# Redesigning a nanobody against dihydroneopterin aldolase

The target was dihydroneopterin aldolase from a Spirochaetaceae bacterium.

Target sequence: MQRDGVQLVDVGFHGLAVSCVIGVRESERLSAQDVLLDLSVRYDAARAIASDSLEDAIDYTAAARWCAACLRRSRFRLLERACAALAEGLLDEFSAATEVRVTLRKPRALQEGDYAYASLHRVR

Starting nanobody, numbered sequentially along the chain: QVQLVESGGALVQPGGSLRLSCAASGFIDKDDILRWYRQAPGKEREWVAGMIESENLTSYEDSVKGRFTISRDDARNTVYLQMNSLKPEDTAVYYCNVFGEEEYWGQGTQVTVSS

All structures and binding effects described here were computed rather than measured.

## The three binding loops

Step 1 made Glu55Arg in CDR2 and Phe99Leu in CDR3. Glu55 had formed salt bridges with target Arg29 and Arg77, while Phe99 lay against target Ala32 and hydrogen-bonded through its backbone to Arg75. The variant was predicted to be a far weaker binder than the template, the best design so far. No reliable complex emerged, perhaps partly because Arg55 repelled the target's arginines.

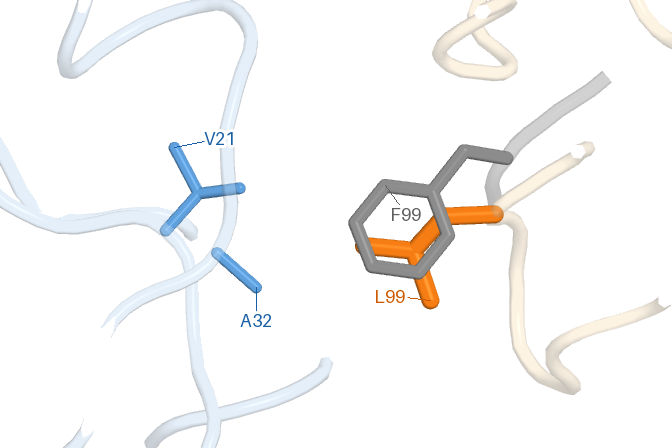
Phe99Leu near target Val21 and Ala32, with the old side chain gray, the new one orange and target residues blue. Only one of the repeated predictions is pictured each time, with dashes for its possible hydrogen bonds; the description keeps to bonds found in a majority of the models.

Step 2 combined Asp31His in CDR1 with Ile52Tyr in CDR2. The Asp31 backbone had bonded to target Arg75, and Ile52 had rested on target Arg29 and Leu30. In the model, the mutant looked like a step backward. Its placement was uncertain, but lost negative charge or added bulk could have been responsible.

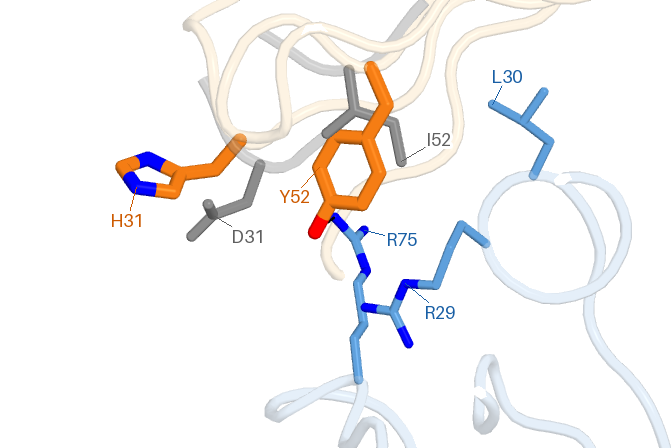
Ile52Tyr and Asp31His beside target Arg29, Leu30 and Arg75.

Step 3 introduced Ile33Lys in CDR1 and Gly50Tyr in CDR2. Ile33 had contacted target Leu30 and Arg75, whereas Gly50 only grazed Leu30. These mutations strongly disfavored predicted binding. No dependable pose was found; lysine may have suited the leucine and arginine poorly, and tyrosine may have lacked room.

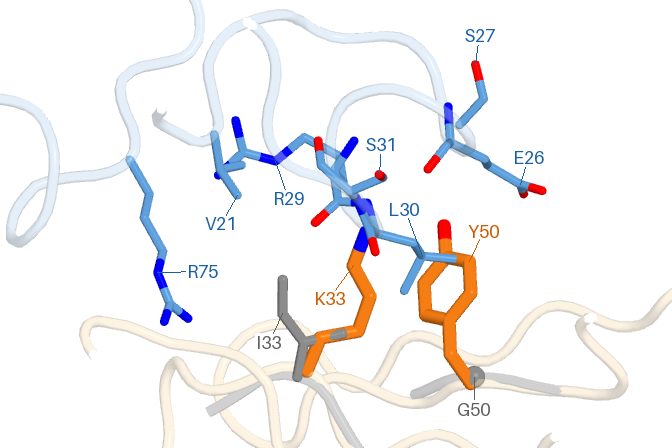
Ile33Lys and Gly50Tyr, overlaid on the template's pose, near target Leu30 and Arg75.

## Around target Leu30 and Val21

Step 4 paired Arg35Ser in CDR1 with Ile52Gln. Arg35 had hydrogen-bonded to the backbone of target Leu30, and Ile52 had touched target Arg29 and Leu30. The variant's computed binding outperformed the template's, and both mutations were carried forward. Ser35 kept the bond, Gln52 made only glancing contact, and binder Glu55 lost its salt bridges. However, binder Ile33 reached target Val21, and framework Trp47 met target Ser27 and bonded to the Leu30 backbone. The pair may have let the nanobody settle differently.

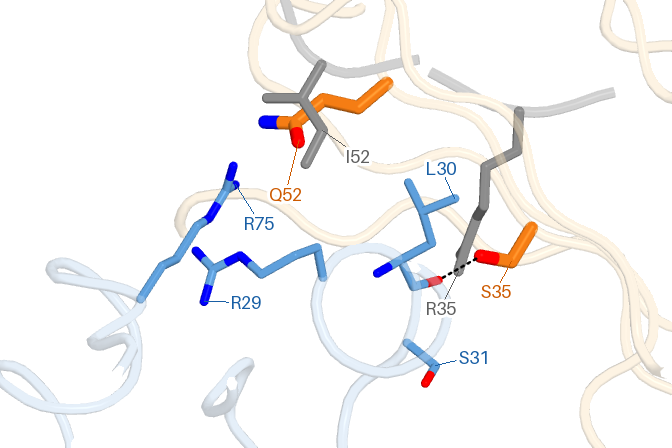
Ile52Gln and Arg35Ser with target Arg29, Leu30, Ser31 and Arg75.

Step 5 made Gln52Ile and Phe99Glu. Gln52 had brushed target Leu30 and Arg75, while Phe99 now covered target Ser19, Cys20, Val21 and Ala32. The predicted hold on the target became much looser. No credible pose resulted, plausibly because a carboxylate was costly to bury against this largely nonpolar patch.

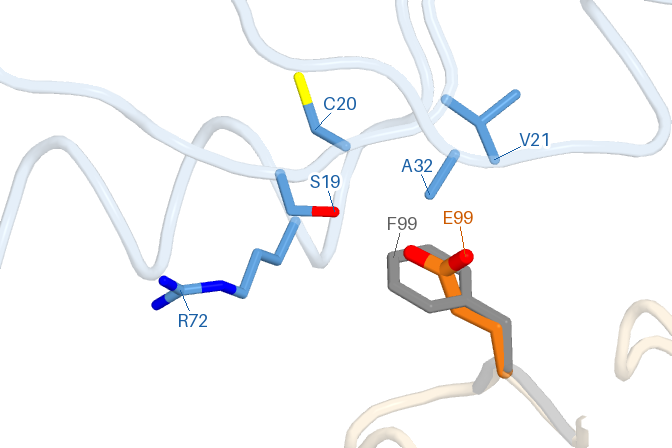
Phe99Glu, overlaid on the template's pose, near target Cys20, Val21 and Ala32.

Step 6 joined Ile33Leu to Leu57Phe in CDR2. Ile33 had lain against target Val21, Leu30 and Arg75, and Leu57 against target Glu26 and Leu30. Modelled affinity appeared far lower than the template's. The contacts were unresolved, but both positions stayed hydrophobic, suggesting a problem of shape.

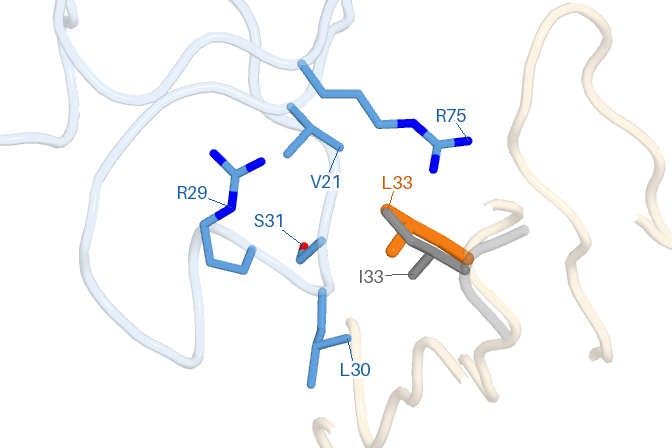
Ile33Leu among target Val21, Leu30 and Arg75.

Step 7 tested Leu57Ile alone, changing the side chain that met target Glu26 and Leu30. The variant was predicted to be the weaker binder. Ile57 kept those neighbors and added target Arg29, and binder Glu55 regained its salt bridges. Yet binder Ile33 lost target Val21 and Arg75, and binder Trp47 lost target Ser27. Branching nearer the backbone probably shifted the nanobody at the expense of packing elsewhere.

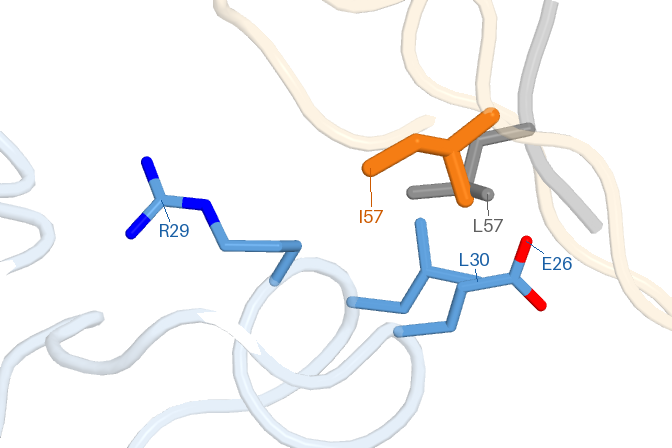
Leu57Ile beside target Glu26, Arg29 and Leu30.

Step 8 combined Ser35Leu and Phe99Ile. Ser35 had bonded to the target's Leu30 backbone, and Phe99 had covered the patch around target Val21. Computationally, the mutant looked like a setback. Leu35 touched target Leu30 and Ser31 without the hydrogen bond, and Ile99 no longer reached target Ser19 or Cys20. Either loss could have mattered.

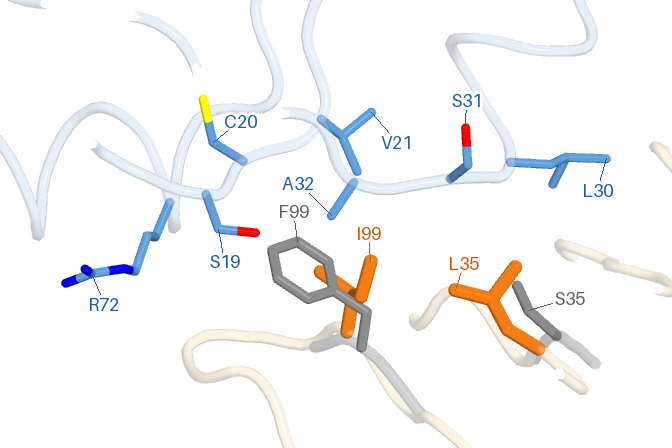
Phe99Ile and Ser35Leu with target Cys20, Val21, Leu30 and Ala32.

Step 9 made Ser59Met in CDR2, where serine had skimmed target Glu26, Ser27 and Leu30. This single mutation strongly disfavored modelled binding. The complex could not be placed reliably, and the likeliest explanation was too little space for methionine.

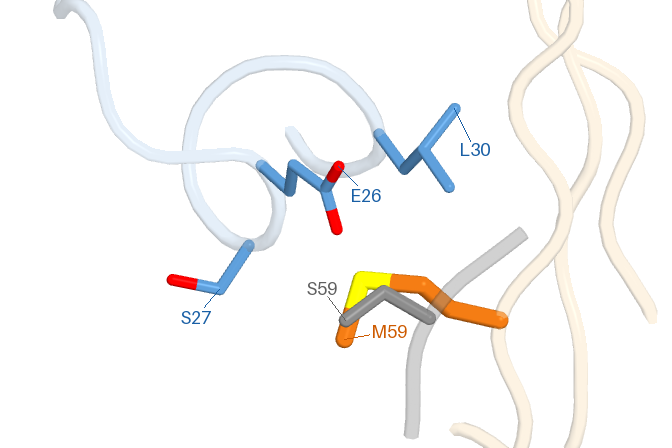
Ser59Met near target Glu26, Ser27 and Leu30.

Step 10 introduced Ile33Phe and Gly50Val. Ile33 had contacted target Val21, Leu30 and Arg75, with Gly50 just reaching Leu30. Predicted binding fell far short of the template's. No trustworthy pose remained, possibly because one or both larger side chains crowded target Leu30.

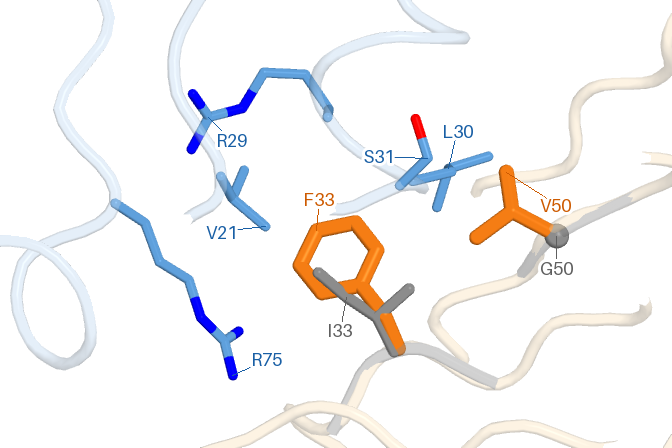
Ile33Phe and Gly50Val, overlaid on the template's pose, near target Val21, Leu30 and Arg75.

Step 11 made Asp32Ser in CDR1 and Thr58Pro in CDR2. Asp32 had lightly touched target Arg75, as Thr58 had target Glu26 and Leu30. The computed hold was much looser. No clear pose emerged, and such faint contacts did not explain the loss, although proline might have distorted the binder's backbone.

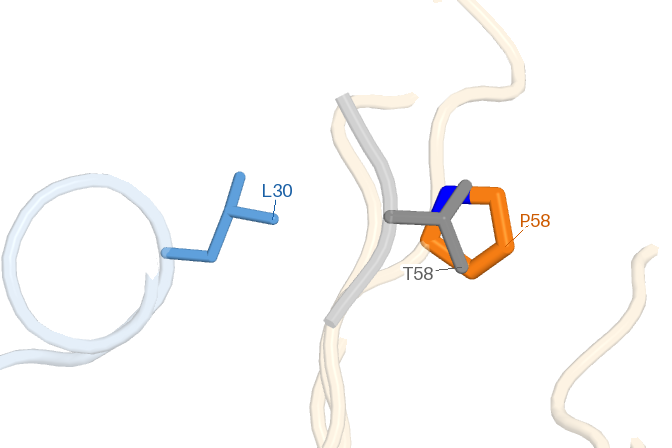
Thr58Pro beside target Leu30.

Step 12 paired Ile33Asn with Ser35Asn. Ile33 had rested on target Val21, Leu30 and Arg75, and Ser35 had bonded to the Leu30 backbone. Predicted affinity came out lower than the template's. Asn35 kept that bond, while Asn33 bonded to target Arg75 and the Arg29 and Leu30 backbones, and binder Glu55 gained salt bridges. These polar gains apparently did not repay the lost contact with target Val21 and several lost contacts of binder Trp47.

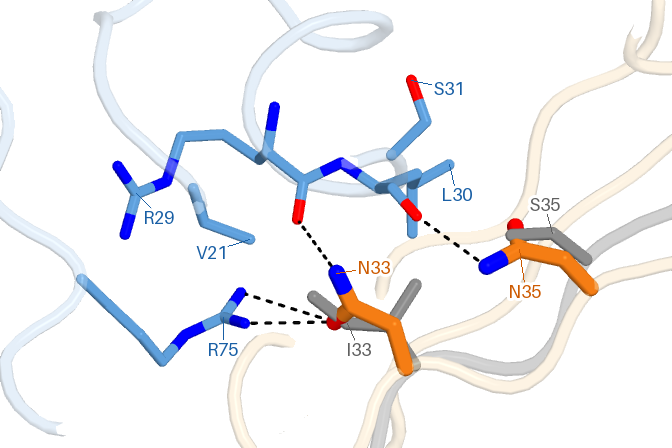
Ile33Asn and Ser35Asn with target Val21, Arg29, Leu30 and Arg75.

## CDR3 and target Arg72

Step 13 made Phe99Tyr and Glu101Asp in CDR3. Phe99 had covered target Ser19, Cys20, Val21 and Ala32, while Glu101 had no consistent partner. In the model, the mutant looked like an improvement, and it became the template. Tyr99 gave up target Ser19 but leaned on Arg72 and Arg75 and hydrogen-bonded to the Val21 and Arg72 backbones. Asp101 grazed target Arg72. A ring with a polar tip plausibly suited this site, but the two mutations' effects were not separated.

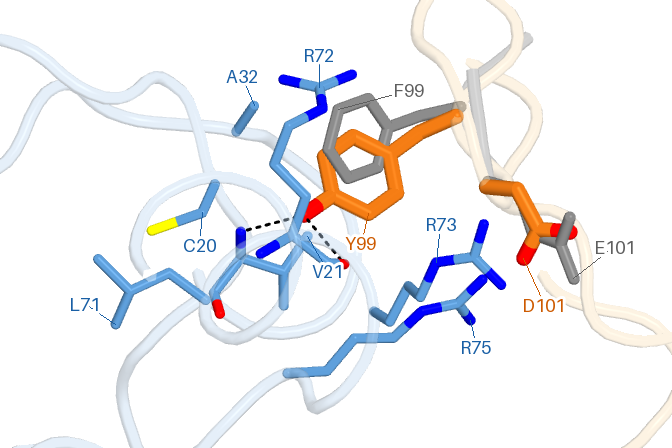
Phe99Tyr and Glu101Asp near target Val21, Arg72, Arg73 and Arg75.

Step 14 combined Tyr99Phe with Gly100Asn. Tyr99 had bonded to the target's Val21 and Arg72 backbones, and Gly100 had brushed target Arg72 and Arg75. The pair had a roughly neutral influence on predicted binding, so the template stayed. Phe99 kept most of the packing without those bonds, and Asn100 remained peripheral. Binder Ser35 and Tyr37 also lost hydrogen bonds. Perhaps the ring mattered more than its hydroxyl, or Asn100 compensated.

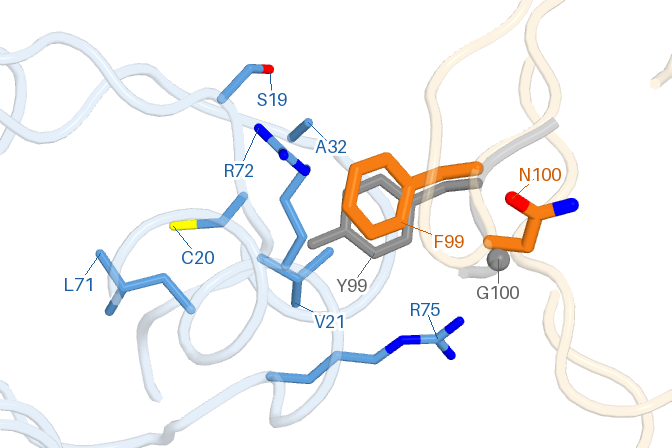
Tyr99Phe and Gly100Asn beside target Val21, Ala32, Arg72 and Arg75.

## CDR2 and target Glu26

Step 15 introduced Gly50Thr and Ser59Asp. Both original residues had skirted target Leu30, with Ser59 also near Glu26 and Ser27. The variant's modelled binding greatly underperformed the template's. Its pose was undetermined; threonine may have crowded target Leu30, or aspartate may have repelled target Glu26.

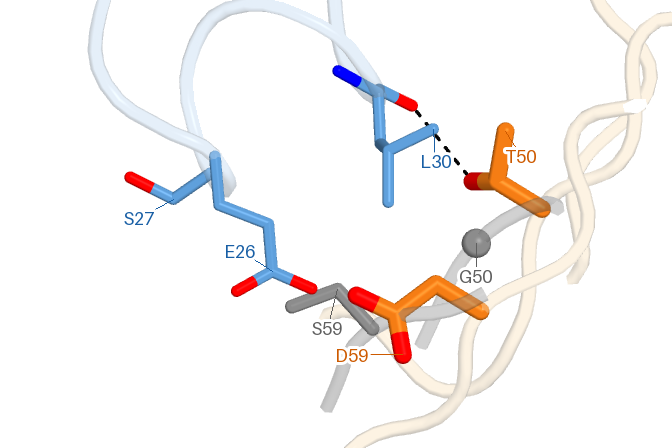
Ser59Asp and Gly50Thr with target Glu26, Ser27 and Leu30.

Step 16 made Gly50Phe and Leu57Ile. Gly50 had scarcely met target Leu30, while Leu57 had pressed against it and Glu26. The expected hold was far looser, with no reliable pose. Because Leu57Ile alone had cost less, the bulky ring at position 50 probably added to the damage.

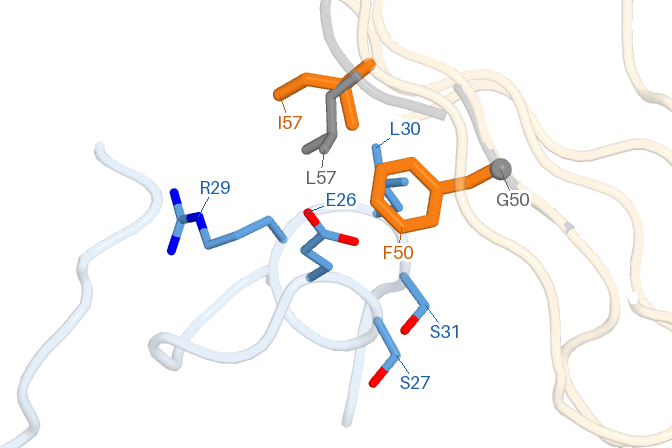
Leu57Ile and Gly50Phe, overlaid on the template's pose, near target Glu26 and Leu30.

## The loops beside the target's arginines

Step 17 tested Gly100Ile alone, where glycine had lightly contacted target Arg72 and Arg75. Predicted affinity appeared higher, and the variant became the template. The Ile100 backbone bonded to target Arg75, while binder Leu57 reached target Arg29 and binder Glu103 reached target Ala32. Binder Ser35 and Tyr37 lost their bonds to the target backbone. Replacing flexible glycine may have steadied CDR3 in a useful conformation.

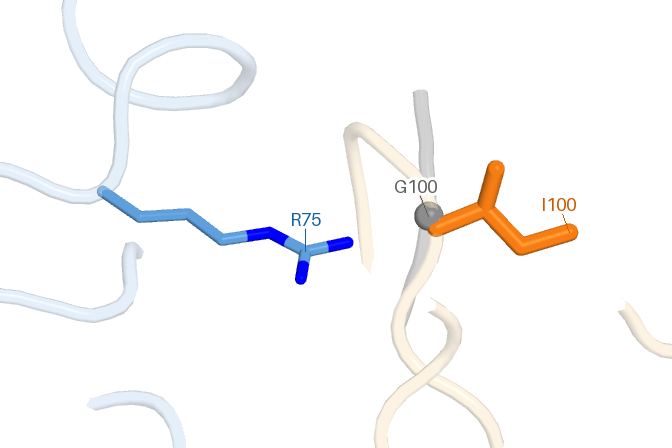
Gly100Ile beside target Arg75.

Step 18 paired Leu57Pro with Asp101Gly. Leu57 had lain against target Glu26, Arg29 and Leu30, and Asp101 against target Arg73. The variant was predicted to bind more weakly than the template. Both new residues made only faint contact, binder Trp47 lost its packing against target Leu30, and binder Ile100 lost its bond to target Arg75. Reduced packing and altered loop geometry were plausible causes.

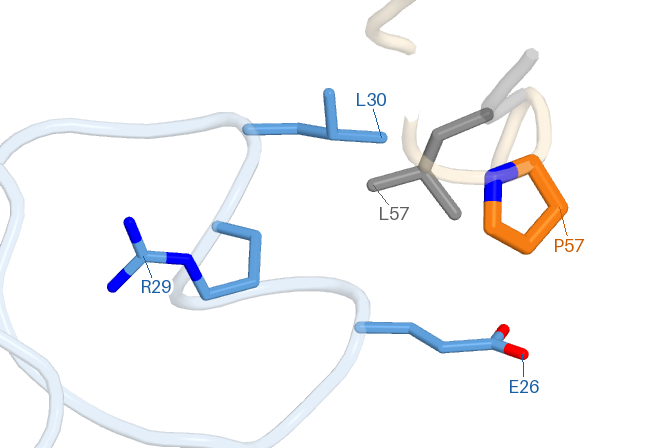
Leu57Pro near target Glu26, Arg29 and Leu30.

## The interface as a whole

The best design came from step 17 and carried Arg35Ser, Ile52Gln, Phe99Tyr, Gly100Ile and Glu101Asp. It was predicted to bind far better than the starting nanobody, with a confidently modelled interface.

Final sequence: QVQLVESGGALVQPGGSLRLSCAASGFIDKDDILSWYRQAPGKEREWVAGMQESENLTSYEDSVKGRFTISRDDARNTVYLQMNSLKPEDTAVYYCNVYIDEEYWGQGTQVTVSS

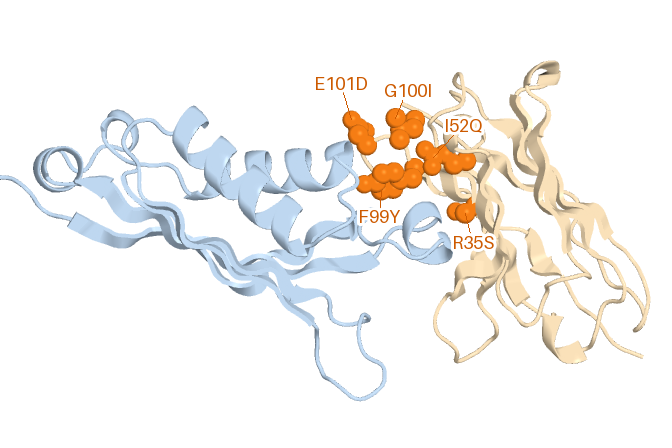
The final complex, with the target pale blue, the binder pale orange and side chains that differ from the start as orange spheres.

The predictions favored a binder that surrounded target Leu30 with hydrophobic Ile33, Trp47 and Leu57, alongside small residues at 35, 50 and 59 and glutamine at 52. In CDR3, they favored an aromatic ring at 99 against target Cys20, Val21 and Ala32, followed by isoleucine rather than glycine. The backbones of binder Asp31 and Ile100 held target Arg75, while acidic binder residues Glu44, Asp101 and Glu103 met target Arg108, Arg73 and Ser19, respectively.

The predictions disfavored isoleucine at 57 and methionine at 59. They also went against every variant that replaced Ile33, enlarged Gly50, removed the ring at 99 or put proline in CDR2, although those mutations always came in pairs. Overall, they favored preserving close packing over gaining salt bridges or hydrogen bonds at its expense.